# Reading a two-helix binder on an NTF2-like protein

The target is a nuclear transport factor 2 family protein from Streptomyces shenzhenensis. The binder is a small protein of 69 residues. Structures and binding effects alike are computed, not measured, and may be wrong.

Target sequence: MSAKTPDQTIELCERWLELYNSDIHRMIDEFYPDDFVLAVMGVAEITDKGYFHKFEDAFLAASPERKARAVRITAAGDDATLELVLYGTTVDGTKWEVPLSELLTFEDGLIVRDVIYLDPAKLPVFPAPKM

Starting design: MESPLDEYLREQRENKETLVAFYGMFAESMKAQVDKQAENMSPEDKEQYKREMYELMDEAREELRRHSR

Co-folded model of the target and the binder:
Amino acid sequence: MSAKTPDQTIELCERWLELYNSDIHRMIDEFYPDDFVLAVMGVAEITDKGYFHKFEDAFLAASPERKARAVRITAAGDDATLELVLYGTTVDGTKWEVPLSELLTFEDGLIVRDVIYLDPAKLPVFPAPKM
Amino acid sequence: MESPLDEYLREQRENKETLVAFYGMFAESMKAQVDKQAENMSPEDKEQYKREMYELMDEAREELRRHSR
Repeated sequence: MSAKTPDQTIELCERWLELYNSDIHRMIDEFYPDDFVLAVMGVAEITDKGYFHKFEDAFLAASPERKARAVRITAAGDDATLELVLYGTTVDGTKWEVPLSELLTFEDGLIVRDVIYLDPAKLPVFPAPKM
Repeated sequence: MESPLDEYLREQRENKETLVAFYGMFAESMKAQVDKQAENMSPEDKEQYKREMYELMDEAREELRRHSR
């Protein structure tokens, strides 16, 4: 199979982002093979799809209205760089934004490598105790 | 009677299964957020809150290590 054109890769990224925002578990199942790597650089790695599902459930439990928007998507062959902003509101009403860069590597339309650069200090807070 | 903080901490422990993957993935930044949330607590409440939330996050991080790599 030939490598994808940049336009084909961008189309994959746009569909990935649409599912990220509308159906995270379908996104994981449709885009990630069993042998993927997802890394938040300097923070952690996920290489288990079951754990990826759990992580996203936990994130959405903390911020049910979480969304991502694309600032820019660029591609070269099967590689893409996405400038994204994650945003939402925690269950206690605190609004948050995290700008990030996400590097996706596709093989046969599936994400084999997903690398994320973000500032962890900007991640959403979990609900504080009422005092 | 159980204080609001005691109730909150018990609820965090009861919901551990739901939240553990998030805490495990971002344990160090969550600890920093615990510190910030504690800034206006009494010294006793601050100590209890930090201790128990840090323990939760360390447990979650250890669980992530067992299921990663």

How does the starting design sit? Two binder helices, joined by a loop, lie against a largely greasy surface. From helix 1, Phe22, Met25 and Phe26 reach a patch around the target's Phe55, while Met30, Val34 and Gln37 meet the target's Phe126. Tyr8 and Gln37 also use their side chains to hydrogen-bond to the target's backbone, at Pro127 and Phe126. Helix 2 adds Asp45, Tyr49, Met53, Leu64 and His67 along the edge. Each step below makes two substitutions in the working design, the best found so far. Before reading each answer, try to predict it.

## Tyrosine in place of Phe22, histidine in place of Tyr49

What if Phe22 on helix 1 gains a hydroxyl while Tyr49 on helix 2 becomes histidine? The pair is predicted to destabilize the complex, so the working design stays as it is. Phe22 sits against the target's Phe55, Ala58 and Phe59, and Tyr49 against Pro129. The variant's modelled pose is too uncertain to show new contacts. Perhaps the added polar group suits that greasy pocket poorly.

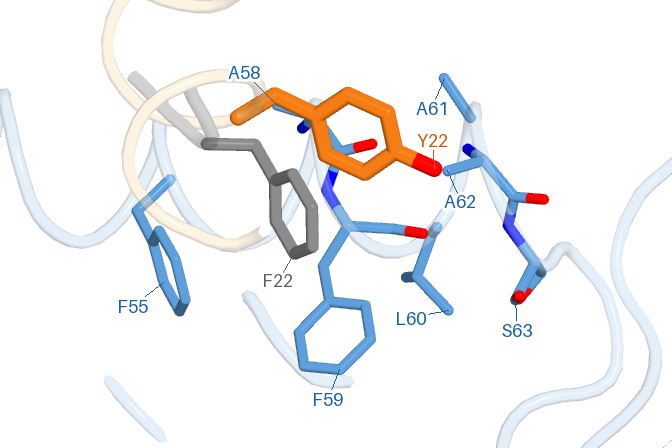
Tyrosine (orange) in place of Phe22 (gray), laid onto the earlier pose, with target residues including Phe55, Ala58 and Phe59 in blue. In every panel, a dashed line is a polar contact in that particular model; the discussion ignores those that don't recur across predictions.

## Glycine in place of Phe22, arginine in place of Asp45

What if position 22 loses its side chain altogether, and Asp45, at the start of helix 2, swaps its negative charge for a positive one? Computed binding goes down, and neither substitution is kept. Phe22 fills space beside the target's Phe55, Ala58 and Phe59; Asp45 touches Met131. The new contacts can't be read reliably, but glycine has no side chain to cover those greasy residues, which may be part of the cost.

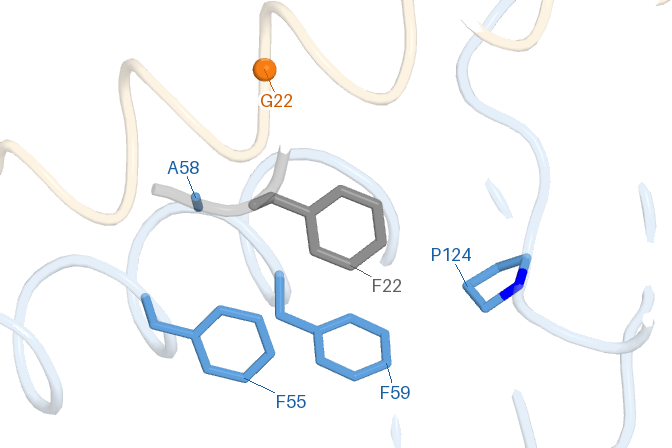
Glycine in place of Phe22, laid onto the earlier pose, near the target's Phe55, Ala58, Phe59 and Pro124.

## Isoleucine in place of Tyr8, phenylalanine in place of Gln37

Can two greasy side chains stand in for two polar-tipped ones on helix 1? This pair, too, is predicted to destabilize the complex, and the working design is unchanged. Tyr8 hydrogen-bonds to the target's backbone at Pro127 and rests on Ala128 and Pro129; Gln37 bonds to the backbone at Phe126 and touches Ala128. No trustworthy pose shows what replaces this, but neither new side chain can hydrogen-bond, a likely reason for the drop.

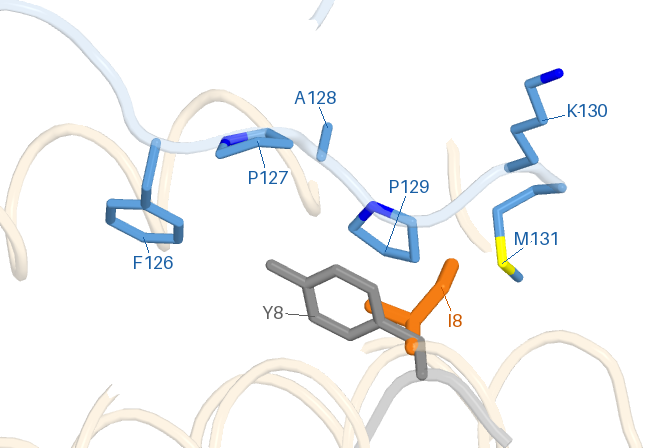
Isoleucine in place of Tyr8, laid onto the earlier pose, with target residues Phe126 to Met131.

## Leucine in place of Glu17, isoleucine in place of Leu64

What does a greasy residue do at position 17 of helix 1, where Glu17 has no steady contact with the target, if Leu64 on helix 2 also becomes isoleucine? Computed binding goes down; the working design stands. Leu64 lies against the target's Tyr51, and isoleucine is just as greasy and the same size. With the variant's placement unclear, the contacts do not explain the result.

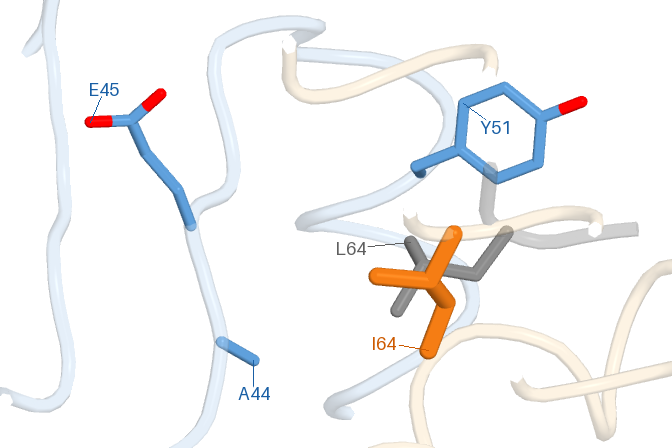
Isoleucine in place of Leu64, near the target's Ala44, Glu45 and Tyr51.

## Leucine in place of Gln33, arginine in place of Gln37

Two glutamines near the end of helix 1 change here, one to a greasy residue and one to a charged one. Does the complex tolerate it? The model says no: the pair is predicted to destabilize the complex and is dropped. Gln33 touches the target's Val125, while Gln37 hydrogen-bonds to the backbone at Phe126 and meets Ala128. The new arrangement is unresolved; arginine's extra length and charge may fit poorly where Gln37 sat.

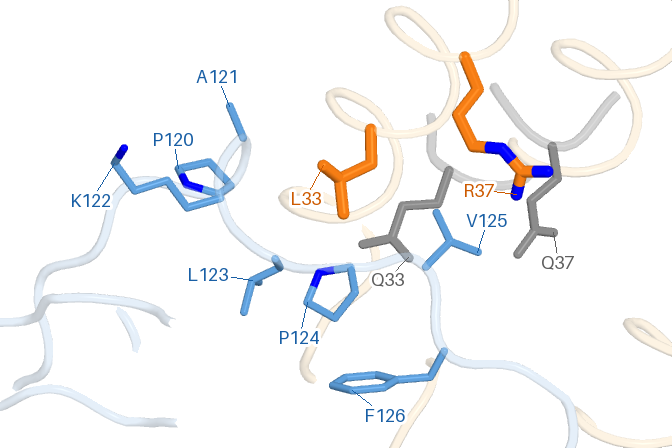
Leucine in place of Gln33 and arginine in place of Gln37, with target residues Pro120 to Phe126.

## Leucine in place of Asn15, tyrosine in place of Leu19

What if helix 1 gets a greasy residue at position 15, which has no steady target contact, and a larger aromatic one at 19, where Leu19 only grazes Ala58 and Ala61? Together they are predicted to stabilize the complex by a large margin, and both join the working design. Leu15 still has no steady contact, whereas Tyr19 now rests on the target's Lys54 and Ala58.

The binder also shifts. Thr18 meets Lys54, Val20 meets Tyr51 and Ala21 meets Ile46, while Tyr8 loses its hydrogen bond and Leu5 and Met41 leave Pro129. Tyrosine's larger surface may help, but the pair is never split, so neither substitution earns the credit alone.

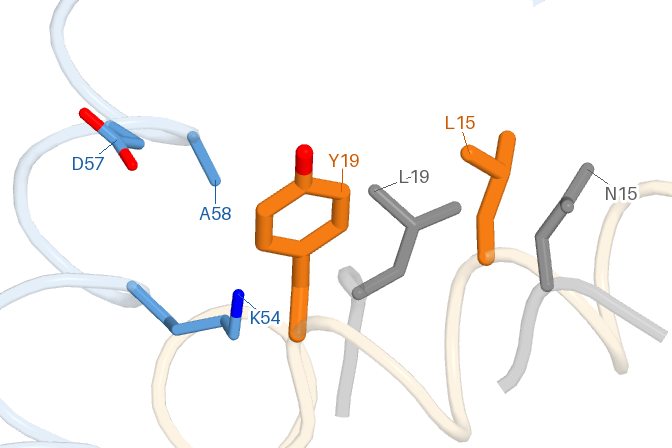
Tyrosine in place of Leu19 and leucine in place of Asn15, near the target's Lys54, Asp57 and Ala58, with the old binder laid onto the new pose.

## Phenylalanine in place of Leu5, alanine in place of Ser68

Would more greasy surface at position 5, near the start of helix 1, make up for losing a hydroxyl at 68, in the tail? Computed binding goes down sharply, and the working design holds. Phe5 keeps Leu5's contact with the target's Met131 and adds Pro129. Ser68's side chain hydrogen-bonds to the backbone at Glu45; Ala68 merely rests on that residue. Alanine cannot replace the bond, which may account for some of the loss.

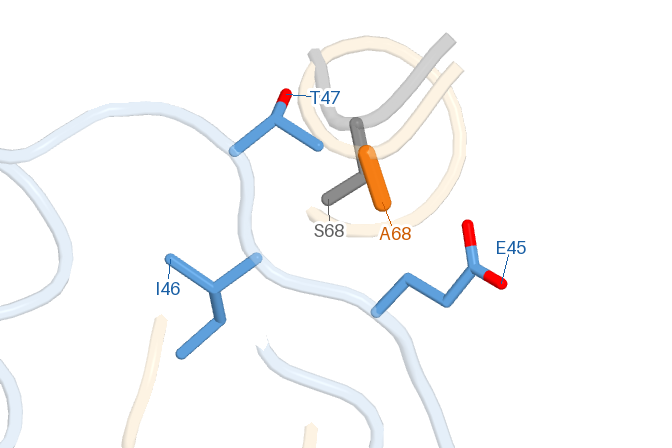
Alanine in place of Ser68, near the target's Glu45, Ile46 and Thr47.

## Methionine in place of Leu5, valine in place of Met25

What about a flexible side chain at position 5 and a shorter one at 25, midway along helix 1? Computed binding goes up, and both substitutions are carried forward. Met5 touches the target's Pro129 as well as Met131. Val25 keeps Ile46 and Phe55 but gives up Val40 and Ala44.

The pose moves again: Tyr8 regains its hydrogen bond to the backbone at Pro127 and its contact with Ala128, while Tyr19 trades Lys54 and Ala58 for Ala61. The smaller valine may allow a better overall seat, though the two substitutions are not separated.

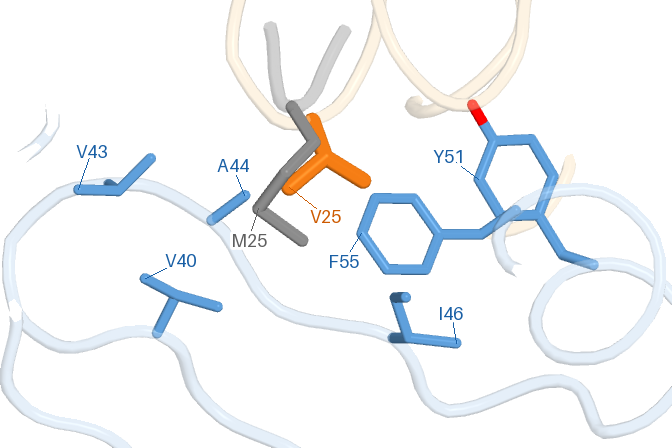
Valine in place of Met25, with target residues including Val40, Ala44, Ile46 and Phe55.

## Tyrosine in place of Ala21, phenylalanine in place of Val25

Now two neighboring turns of helix 1 both take on large aromatic rings. Is more contact better? Here the pair is predicted to destabilize the complex strongly, so Ala21 and Val25 remain. Phe25 does reach more of the target, including Val40, Val43, Ala44 and Tyr51. But position 21 loses its backbone hydrogen bond to Tyr51, and on helix 2 Arg61 loses a bond to Val43's backbone and Glu63 its salt bridge with Lys54. The added bulk may disturb the fit.

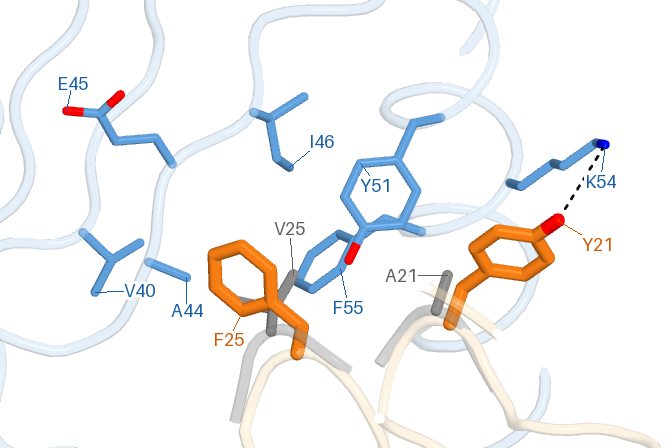
Phenylalanine in place of Val25 and tyrosine in place of Ala21, with target residues including Ile46, Tyr51, Lys54 and Phe55.

## Arginine in place of Ser29, methionine in place of Gln37

How much do two small polar links on helix 1 matter? Computed binding falls a long way, and the working design keeps both residues. Ser29 and Gln37 each use their side chains to hydrogen-bond to the target's backbone, at Pro120 and Phe126. The variant gives no dependable view of the new contacts. Methionine is a poor stand-in for glutamine's hydrogen bonding, which could contribute.

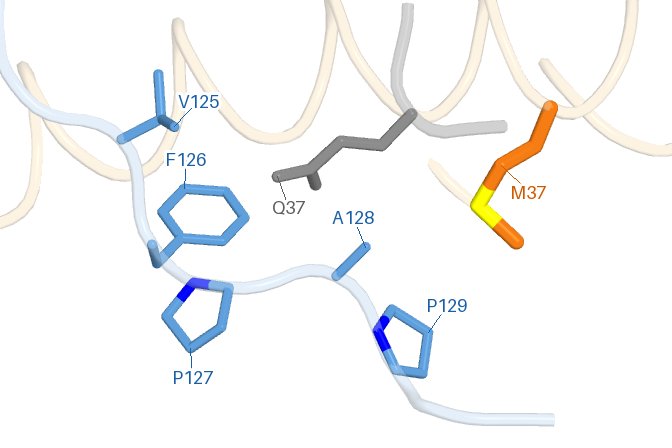
Methionine in place of Gln37, laid onto the earlier pose, with target residues Val125 to Pro129.

## Serine in place of Gln33, leucine in place of His67

Can position 33 shrink while His67, near the end of helix 2, turns greasy? Together these are predicted to destabilize the complex markedly, and neither is kept. Ser33 still touches the target's Val125, but Leu67 keeps only Tyr51 and loses Asp48. As the pose shifts, Ala21 drops its backbone hydrogen bond to Tyr51 and Val25 leaves Ile46. Leucine offers nothing polar to Asp48, a possible part of the cost.

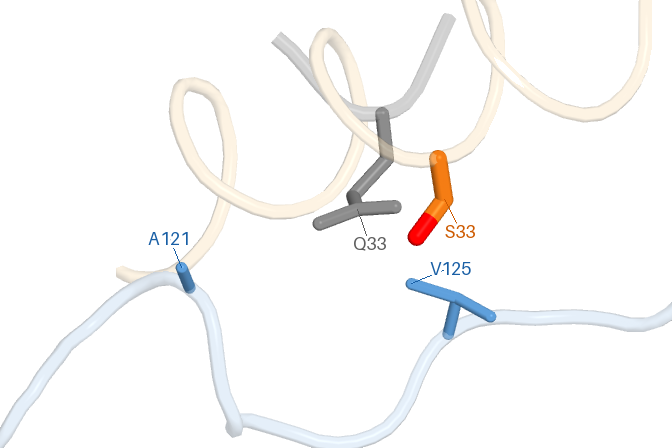
Serine in place of Gln33, near the target's Ala121 and Val125.

## Phenylalanine in place of Val25, methionine in place of Gln37

Phenylalanine returns at position 25, this time with methionine at 37. Does the new pairing change the verdict? It does not: computed binding drops steeply, and the working design continues. Val25 rests on the target's Ile46 and Phe55, and Gln37 bonds to the backbone at Phe126. What the new side chains touch remains unclear, but methionine again gives up glutamine's hydrogen-bonding group.

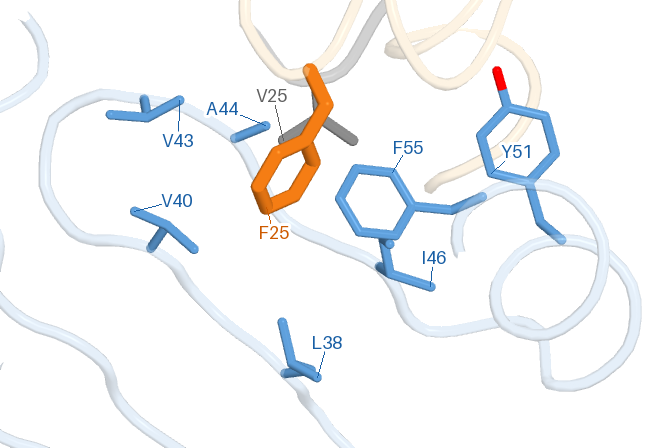
Phenylalanine in place of Val25, with target residues including Val40, Ile46, Tyr51 and Phe55.

## Leucine in place of Tyr8, tryptophan in place of Ser29

What happens when Tyr8 loses its ring and hydroxyl, and little Ser29 becomes the bulkiest residue of all? The pair is predicted to destabilize the complex by a wide margin and goes no further. Both original side chains hydrogen-bond to the target's backbone, Tyr8 at Pro127 and Ser29 at Pro120. The replacement contacts can't be judged, yet leucine cannot form such a bond, and tryptophan may simply be too big.

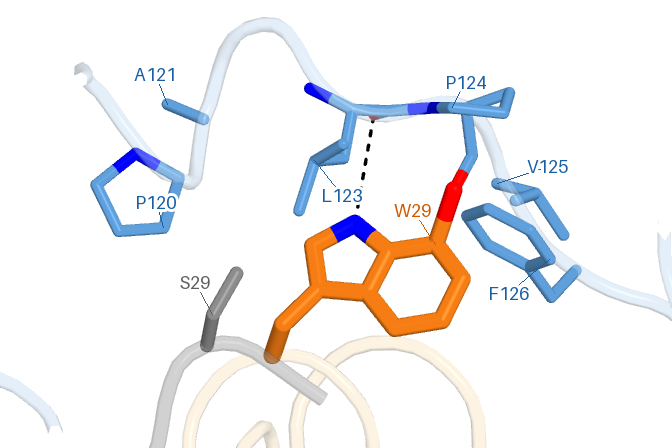
Tryptophan in place of Ser29, with target residues including Pro120, Ala121 and Leu123.

## Phenylalanine in place of Val25, serine in place of Gln33

If phenylalanine at 25 is joined by a small serine at 33, is there room for both? Computed binding again goes down by a lot, leaving the working design in place. Phe25 keeps Phe55 and gains the target's Val40, Val43 and Leu123, but loses Ile46; Ser33 moves from Val125 to Pro127. The shifted pose costs Tyr8 its hydrogen bond and Met5 its contact with Pro129. The larger ring may be what displaces the helix.

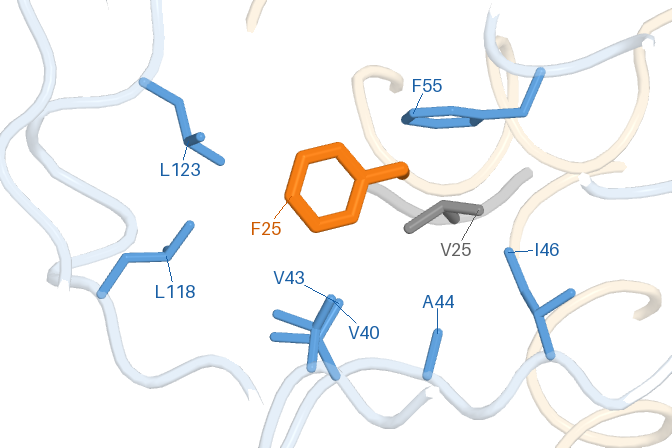
Phenylalanine in place of Val25, with target residues including Val40, Val43, Phe55 and Leu123.

## Threonine in place of Val25, alanine in place of Met30

What if helix 1 becomes more polar at 25 and much smaller at 30? The complex is predicted to be strongly destabilized, and both original residues stay. Thr25 keeps the target's Phe55 but loses Ile46, and Ala30 only skims Phe126, where Met30 lies firmly. Gln33 gains hydrogen bonds to the backbone at Leu123 and Val125, while Glu63 loses its salt bridge with Lys54. Less greasy cover is a reasonable partial explanation.

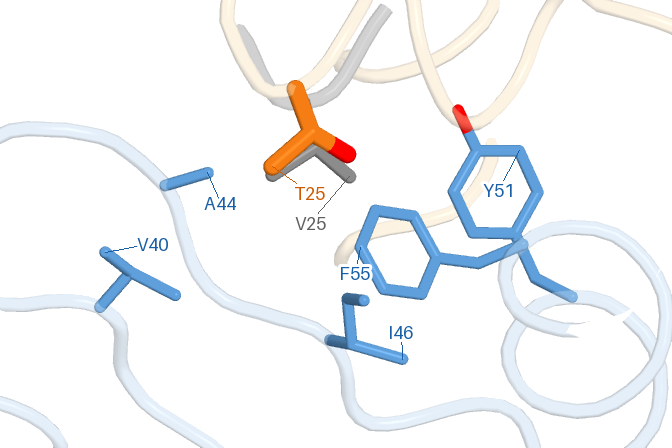
Threonine in place of Val25, with target residues including Val40, Ile46, Tyr51 and Phe55.

## Arginine in place of Phe22, arginine in place of Glu63

How do two positive charges fare, one on each helix? Computed binding plunges, and the working design is untouched. Phe22 sits among the target's Phe55, Ala58 and Phe59, while Glu63 forms a salt bridge with Lys54. The new pose is not clear enough to interpret. Still, an arginine at 63 would face a lysine of like charge, and one at 22 a greasy pocket; either could hurt.

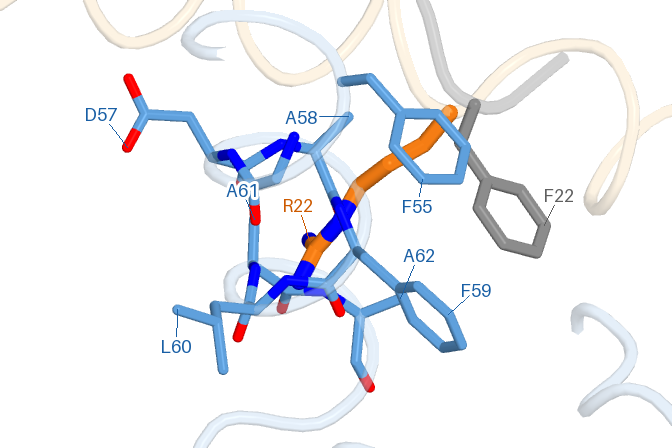
Arginine in place of Phe22, laid onto the earlier pose, with target residues including Phe55, Ala58 and Phe59.

## Threonine in place of Ala21, tryptophan in place of Gly24

Is there spare room on helix 1 where Ala21 and Gly24 face the target? Apparently little: the pair is predicted to destabilize the complex severely, and both small residues remain. Ala21 touches the target's Tyr51, Lys54 and Phe55, and its backbone hydrogen-bonds to Tyr51; Gly24 just brushes Tyr51. The variant's contacts are unresolved, but crowding by the larger side chains would fit the result.

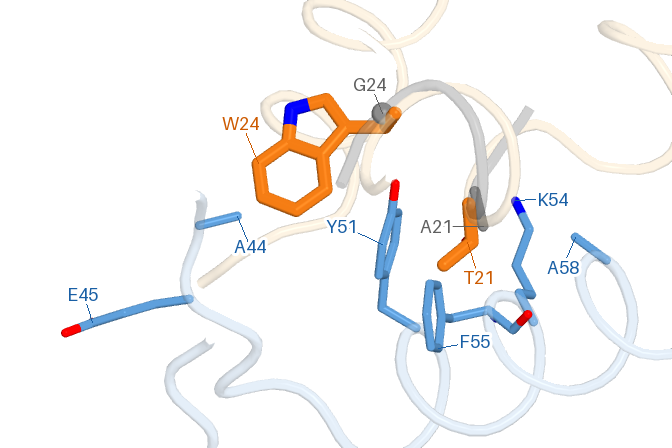
Threonine in place of Ala21 and tryptophan in place of Gly24, laid onto the earlier pose, near the target's Tyr51, Lys54, Phe55 and Ala58.

## Phenylalanine in place of Tyr49, methionine in place of Leu64

Two gentle substitutions on helix 2: does either matter? As a pair they send computed binding sharply down, so the working design keeps Tyr49 and Leu64. Tyr49 rests on the target's Pro129 and Leu64 on Tyr51. Both replacements are greasy and similar in size, and their poses are uncertain, so the contacts leave this large drop unexplained.

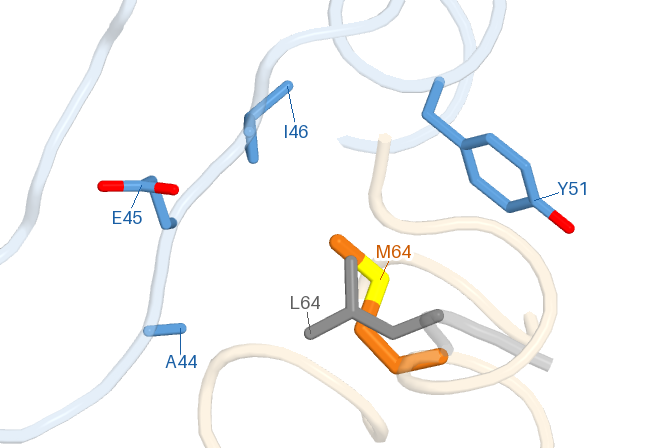
Methionine in place of Leu64, near the target's Ala44, Glu45, Ile46 and Tyr51.

## Tryptophan in place of Tyr19, leucine in place of Val25

Finally, can helix 1 take a still larger ring at 19 and a slightly longer side chain at 25? The pair is predicted to destabilize the complex heavily, and neither is adopted. Tyr19 lies on the target's Ala61 and Ala62, and Val25 on Ile46 and Phe55. With no reliable pose for the variant, the contacts don't say why, though the extra size at both positions may be unwelcome.

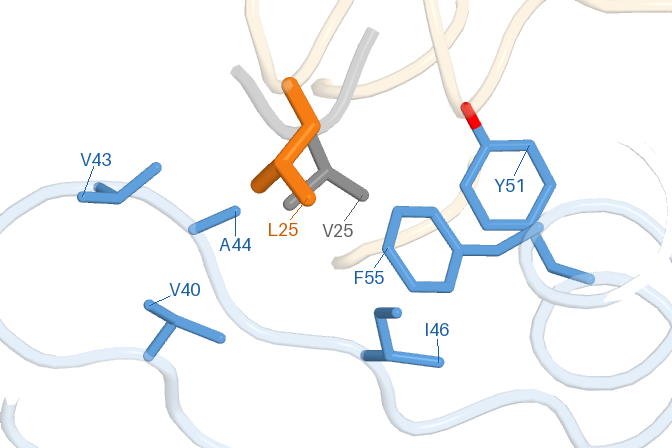
Leucine in place of Val25, with target residues including Val40, Ala44, Ile46 and Phe55.

## The design that emerges

The best design overall is the working design with Met5, Leu15, Tyr19 and Val25. Its computed binding is far above that of the starting design.

Final design: MESPMDEYLREQRELKETYVAFYGVFAESMKAQVDKQAENMSPEDKEQYKREMYELMDEAREELRRHSR

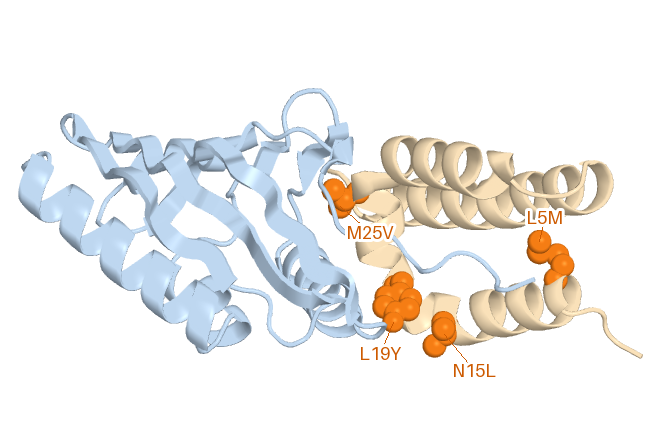
The whole final complex, target in pale blue and binder in pale orange, with the side chains that differ from the start as orange spheres.

## What this target wants from a binder

The predictions favor a greasy helix 1 with a few well-placed polar contacts. At position 22, phenylalanine suits the target's Phe55, Ala58 and Phe59; tyrosine, glycine and arginine all accompany losses. At 25, valine is favored beside Ile46 and Phe55. Phenylalanine, threonine and leucine there all come with large drops, so wider contact alone is no guide. Met30 offers useful cover for Phe126, and small Ala21 and Gly24 seem best left small.

Tyr8, Ser29 and Gln37 should keep side chains that can hydrogen-bond to the target's backbone at Pro127, Pro120 and Phe126. No substitution tried at these three positions helps. On helix 2, a negative residue at 63 suits the target's Lys54, and Tyr49 and Leu64 look worth keeping, though the contacts do not show why. Arg69, in the tail, hydrogen-bonds to the backbone at Phe36 and Thr47, but it is never varied.

Tyrosine at 19 and methionine at 5 appear only in gains shared with Leu15 and Val25. Indeed, every step changes two residues, so each of these lessons is a lean rather than a proof. What to avoid, on these predictions, is extra bulk at tight positions, charge in the greasy pocket, and greasy replacements for side chains that hydrogen-bond.